The target was the 16S rRNA (guanine(966)-N(2))-methyltransferase RsmD from Clostridia, with the sequence: MMRIITGTAKGKRLATLEGEATRPTSERIKGAIFSSIQFELDSRVVLDLFAGSGQMGLEALSRGAERATFIDASREAMEIVKKNSRDTGFFERSHFLVADYRNYIRKASGREKFDLVFIDPPYSMERCAECARLLVKSELIIPGALVVLECGTEIIDTDMLTSLGYEIIKDEHYGKKTSVCILLYRPE

The starting design was a 67-residue minibinder with the sequence: SIFDLSEQISDLDPDAMIYEAGENGNIVYVKVKGKEYKYVFDESLTDDEMDAKLAEILERHLAALRQ

The site centred on a target strand running from S94 to V98, flanked by helices bearing R75, K82 and R86, and N103, Y104, R106 and K107. The binder laid its first strand and first helix along this surface, while its second helix faced target R106 and R111. All structures and effects on binding described here came from a prediction model, so they are plausible estimates rather than measurements. Each step mutated the best binder so far, called the reference, and was compared with it.

Step 1 introduced G25N in a binder loop, where the glycine backbone formed a hydrogen bond with target K107. The mutation was predicted to be deleterious and was dropped. The variant could not be placed reliably on the target. The loop may have needed glycine's small size or unusual backbone freedom.

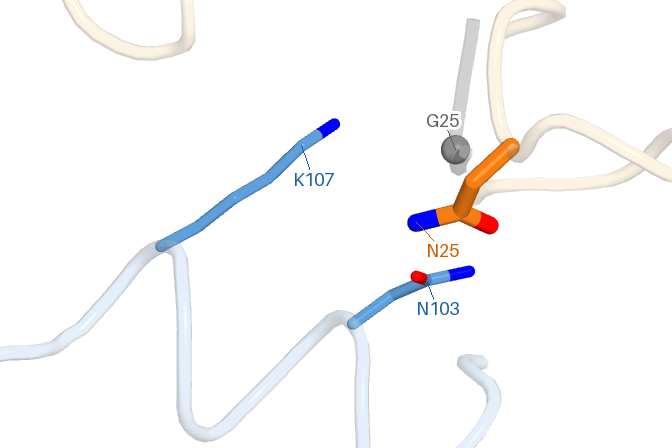
G25N laid onto the reference pose, with the old residue in gray, the new one in orange, and target N103 and K107 in blue. Each close-up shows one of several predicted models, with close polar atoms joined by dashes; the text counts only contacts that most of the models share.

Step 2, F3Y, added a hydroxyl to a first-helix ring that rested against target L97, Y104 and E112. The predicted effect was negative, and phenylalanine stayed. No dependable binding geometry emerged, but burying a hydroxyl without a partner is costly and could explain the result.

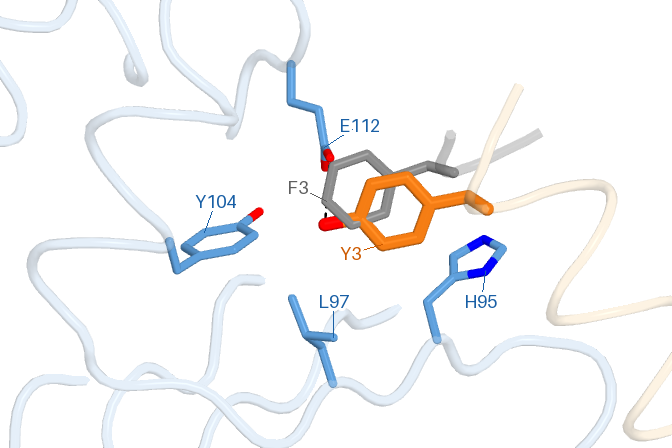
F3Y beside target H95, L97, Y104 and E112.

In step 3, Y19E replaced a first-strand tyrosine that hydrogen-bonded to target R75 and lay against both R75 and V98. It was expected to help, and the variant became the reference. Glutamate kept both packing contacts and formed a salt bridge with R75, suggesting that a negative charge suited the arginine better than a neutral hydroxyl.

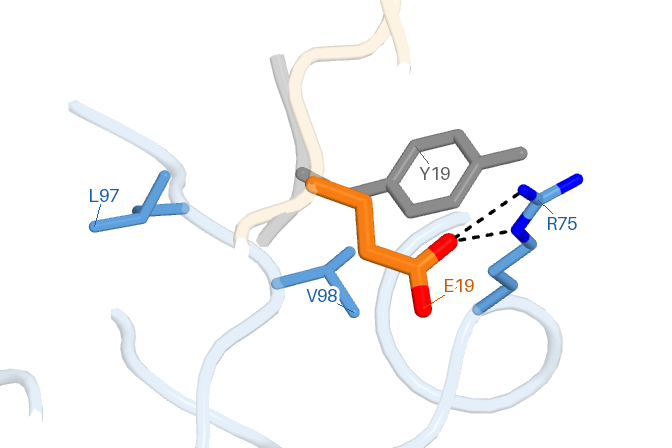
Y19E with target R75, L97 and V98.

Step 4 made E20F at the next strand position. The glutamate touched target L97, formed a salt bridge with K107 and shared a backbone hydrogen bond with V98. The mutation was predicted to be beneficial and was kept. Phenylalanine preserved the backbone bond and lay against target L97, A99 and K107. Elsewhere, binder F3 gained contact with target K107 and A108, while binder G25 lost its bond to K107. Covering nonpolar surface, including the lysine's hydrocarbon stem, probably outweighed the lost salt bridge.

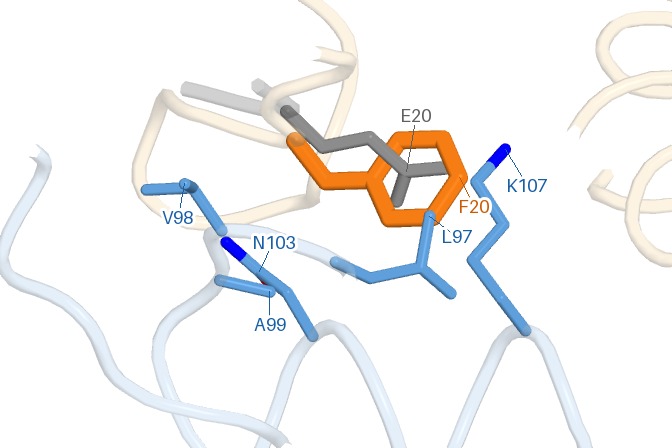
E20F among target L97, V98, A99, N103 and K107.

Step 5, D47E, lengthened a second-helix aspartate that leaned on target R106 and paired with its charge. It was predicted to be neutral, so the reference stood. Glutamate kept those contacts and added a salt bridge to target K107, whose value may have been offset by the cost of restraining a more flexible side chain.

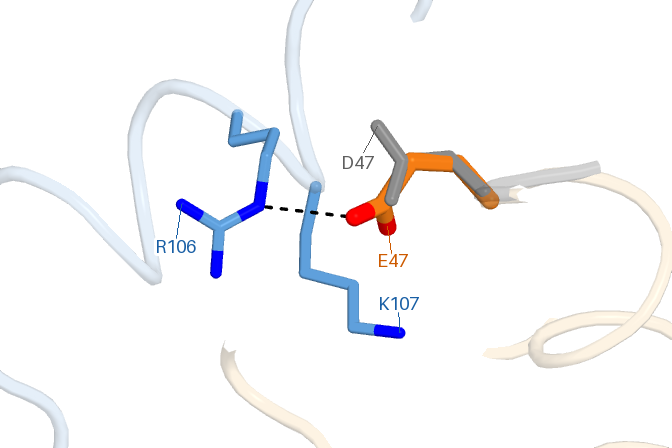
D47E with target R106 and K107.

Step 6 combined two mutations, D15A/E19K. Binder D15, in a loop, formed a salt bridge with target R86, while binder E19 paired with target R75 and touched V98. The predicted effect was strongly negative, and neither was kept. The model could not settle on a complex. Removing one acid and reversing the charge of another plausibly disfavored this arginine-rich surface, although their separate contributions were unknown.

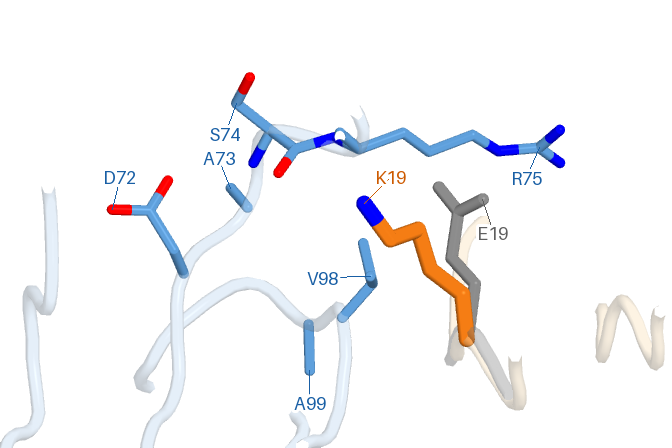
E19K laid onto the reference pose, near target D72, A73, S74, R75, V98 and A99.

Step 7 tested G25D at the loop glycine, whose backbone now bonded to target N103. It was expected to hurt greatly and was rejected. The binder's placement became uncertain. Despite the positive target residues nearby, aspartate fared poorly, as asparagine had, consistent with a need for glycine's shape or flexibility.

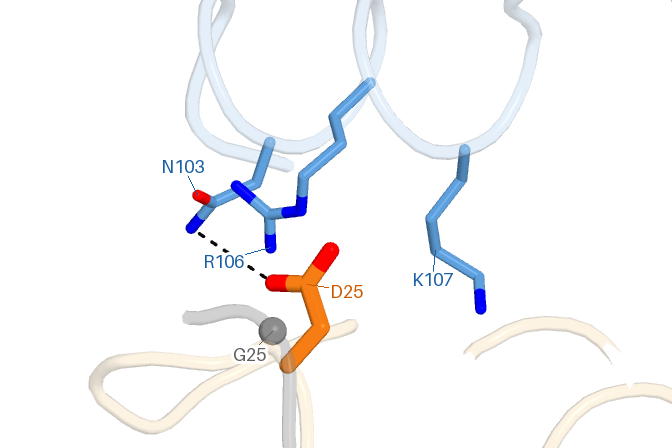
G25D near target N103, R106 and K107.

In step 8, E36D shortened a third-strand glutamate that formed a salt bridge with target R75. The predicted effect was negligible, and the reference was unchanged. Aspartate made no persistent contact with the target, so the bridge appeared dispensable, perhaps because binder E19 already engaged the same arginine.

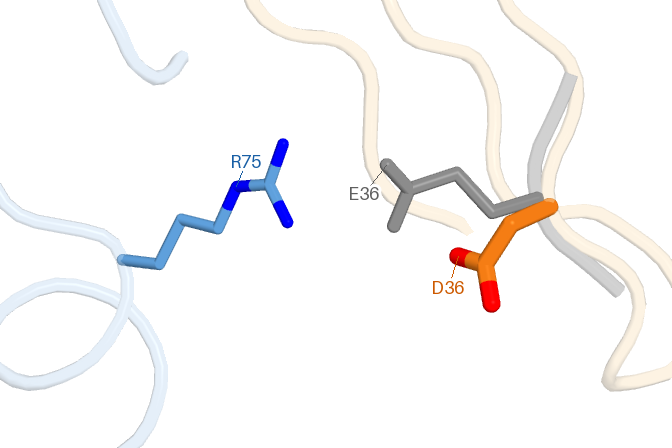
E36D and target R75.

Step 9, E19F, replaced the glutamate that paired with target R75 and rested against R75 and V98. It was predicted to be strongly deleterious, and glutamate was retained. No trustworthy arrangement of the complex was obtained. Tyrosine and glutamate could both accept a hydrogen bond from the arginine, whereas phenylalanine had no polar group to offer, so this position probably needed more than packing.

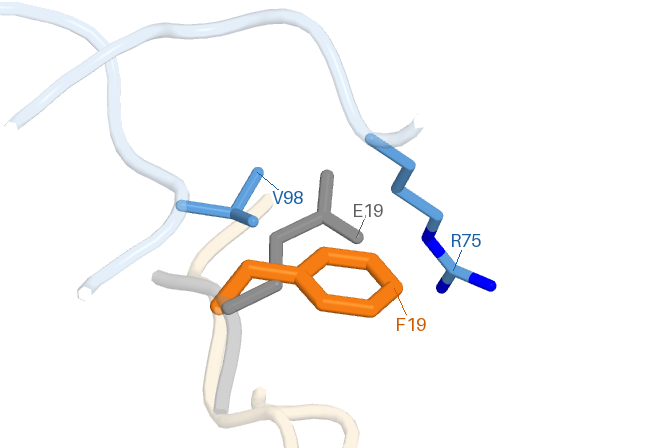
E19F laid onto the reference pose, beside target R75 and V98.

Step 10, A21G, removed the methyl group from a first-strand alanine that only grazed target N103. It was expected to make little difference and was not adopted. Glycine made equally marginal contact, suggesting that the methyl contributed little.

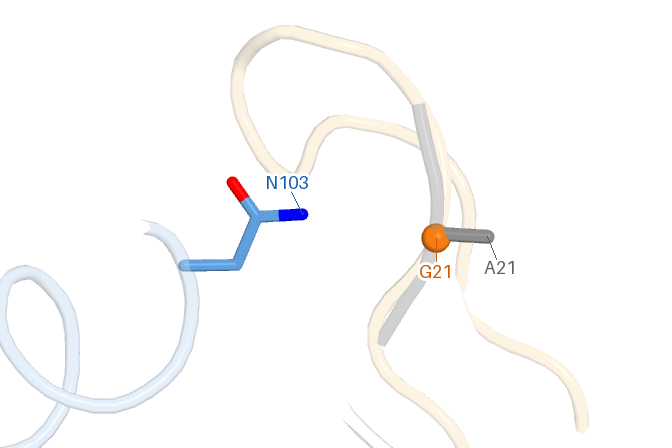
A21G next to target N103.

Step 11 made S10Q in the first helix, where serine scarcely reached target F91. The predicted effect was positive, and the variant became the reference. Glutamine formed a hydrogen bond to the backbone of target F96. Its greater length presumably brought a polar group within range of the target strand.

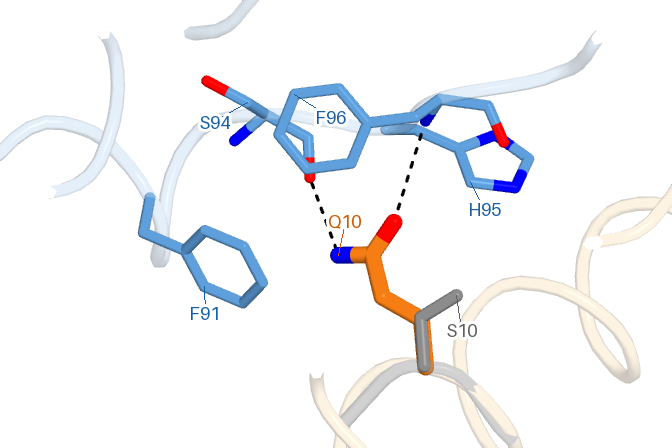
S10Q with target F91, S94, H95 and F96.

Step 12 combined E7W/D47E. Binder E7, in the first helix, formed a salt bridge with target R67 and touched H95, while binder D47 still paired with target R106. The combination was predicted to be strongly beneficial, and both mutations were carried forward. Tryptophan spread across target R67, R93, S94 and H95, and the new glutamate bridged to R106 and K107. Binder F20 also gained contact with target Y104, and binder D11 no longer sat near the like charge of target E92, although binder M17 lost contact with target M78 and E79. Because D47E alone had been neutral in an earlier reference, the broad indole ring was the likelier source of the gain.

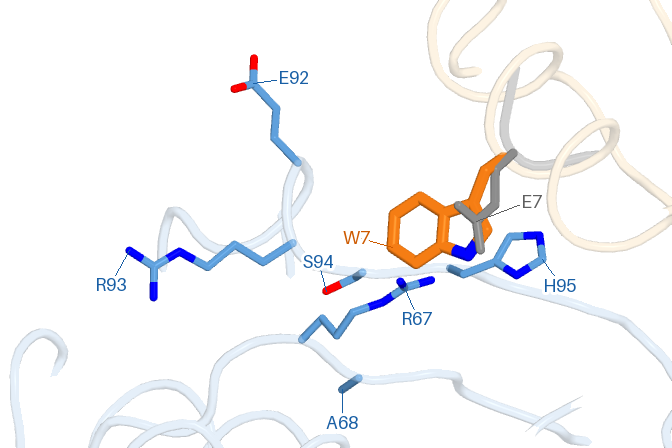
E7W among target R67, A68, E92, R93, S94 and H95.

In step 13, D51E extended a second-helix aspartate that lay against target R111 and formed a salt bridge with it. It was predicted to be neutral, and aspartate stayed. Glutamate still touched the arginine but lost the bridge, which may have mattered little with binder D48 also available to pair with it.

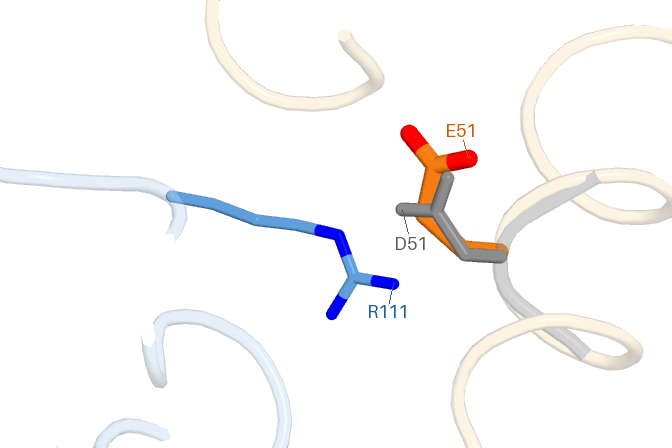
D51E and target R111.

Step 14, Q10L, replaced a glutamine that now hydrogen-bonded to the backbone of target S94 and F96 and lay against H95 and F96. It was expected to hurt and was dropped. Leucine touched target F91 and F96 but could not make those bonds, and other contacts lapsed, including that of binder W7 with target R67. Hydrophobic contact apparently did not compensate for the amide's bonds to the strand.

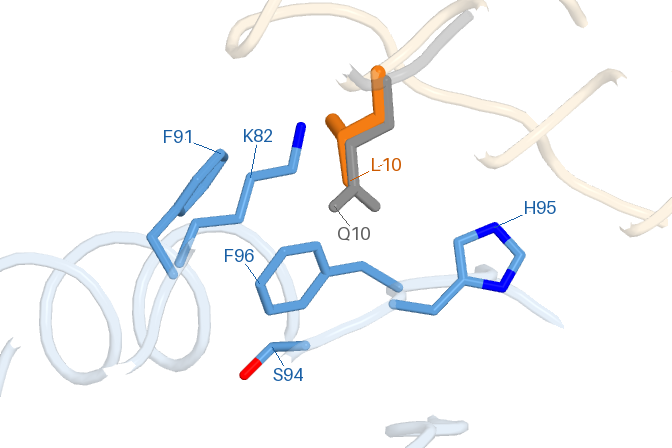
Q10L near target K82, F91, S94, H95 and F96.

Step 15 introduced W7N, exchanging the ring that covered target R67, R93, S94 and H95 for a small amide. The predicted effect was negative, so tryptophan remained. Asparagine reached only H95, and binder F3 and F20 lost their respective contacts with target R111 and Y104. This single mutation supported the inference that the ring's broad coverage mattered.

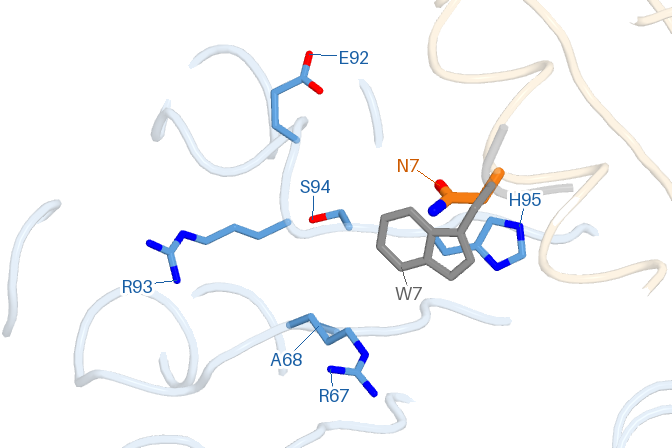
W7N with target R67, A68, E92, R93, S94 and H95.

Step 16, W7D, put a small acid in place of the same ring over target R67, R93, S94 and H95. It was predicted to be strongly deleterious and was rejected. Aspartate touched and hydrogen-bonded to H95, but the binder shifted, and its S6 lost a hydrogen bond to that histidine. Lost coverage probably contributed again, although the contacts did not fully explain why the penalty was so large.

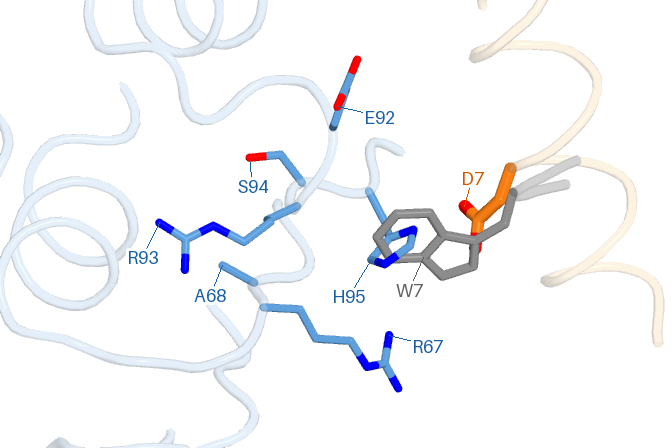
W7D beside target R67, A68, E92, R93, S94 and H95.

The best design overall came from step 12 and carried E7W/S10Q/Y19E/E20F/D47E. Together these mutations were predicted to be strongly beneficial relative to the start, and the interface was modelled with confidence. Its sequence was: SIFDLSWQIQDLDPDAMIEFAGENGNIVYVKVKGKEYKYVFDESLTEDEMDAKLAEILERHLAALRQ

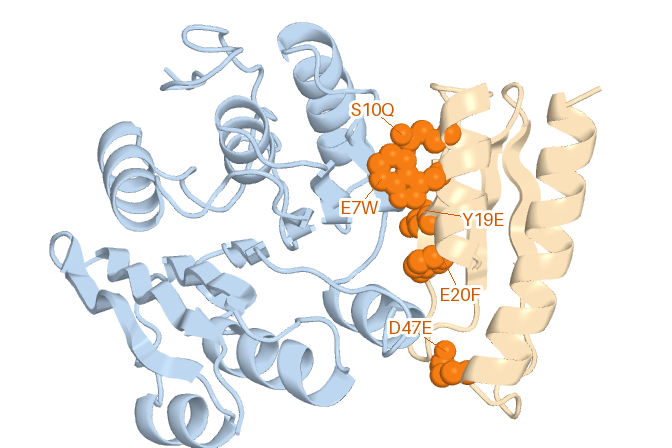
The whole final complex, with the target in pale blue, the binder in pale orange, and side chains that differ from the start as orange spheres.

For this target, the predictions favored a binder strand that paired its backbone with target V98 through positions 18 and 20, supported by aromatic side chains. Phenylalanines at binder positions 3 and 20 covered the patch around target L97, Y104 and K107, while tryptophan at position 7 covered target H95 and its neighbours. Polar groups were favored where they had specific partners: glutamine at binder position 10 for the target strand's backbone, and glutamate at position 19 for target R75. Acids at binder positions 36, 47 and 51 met the surrounding positive charges, but their length appeared to matter little.

The predictions argued against a hydroxyl on the ring at binder position 3, small polar residues at 7, leucine at 10, phenylalanine at 19, and asparagine or aspartate in place of glycine at 25. They also disfavored losing the acid at position 15 together with placing a positive charge at 19.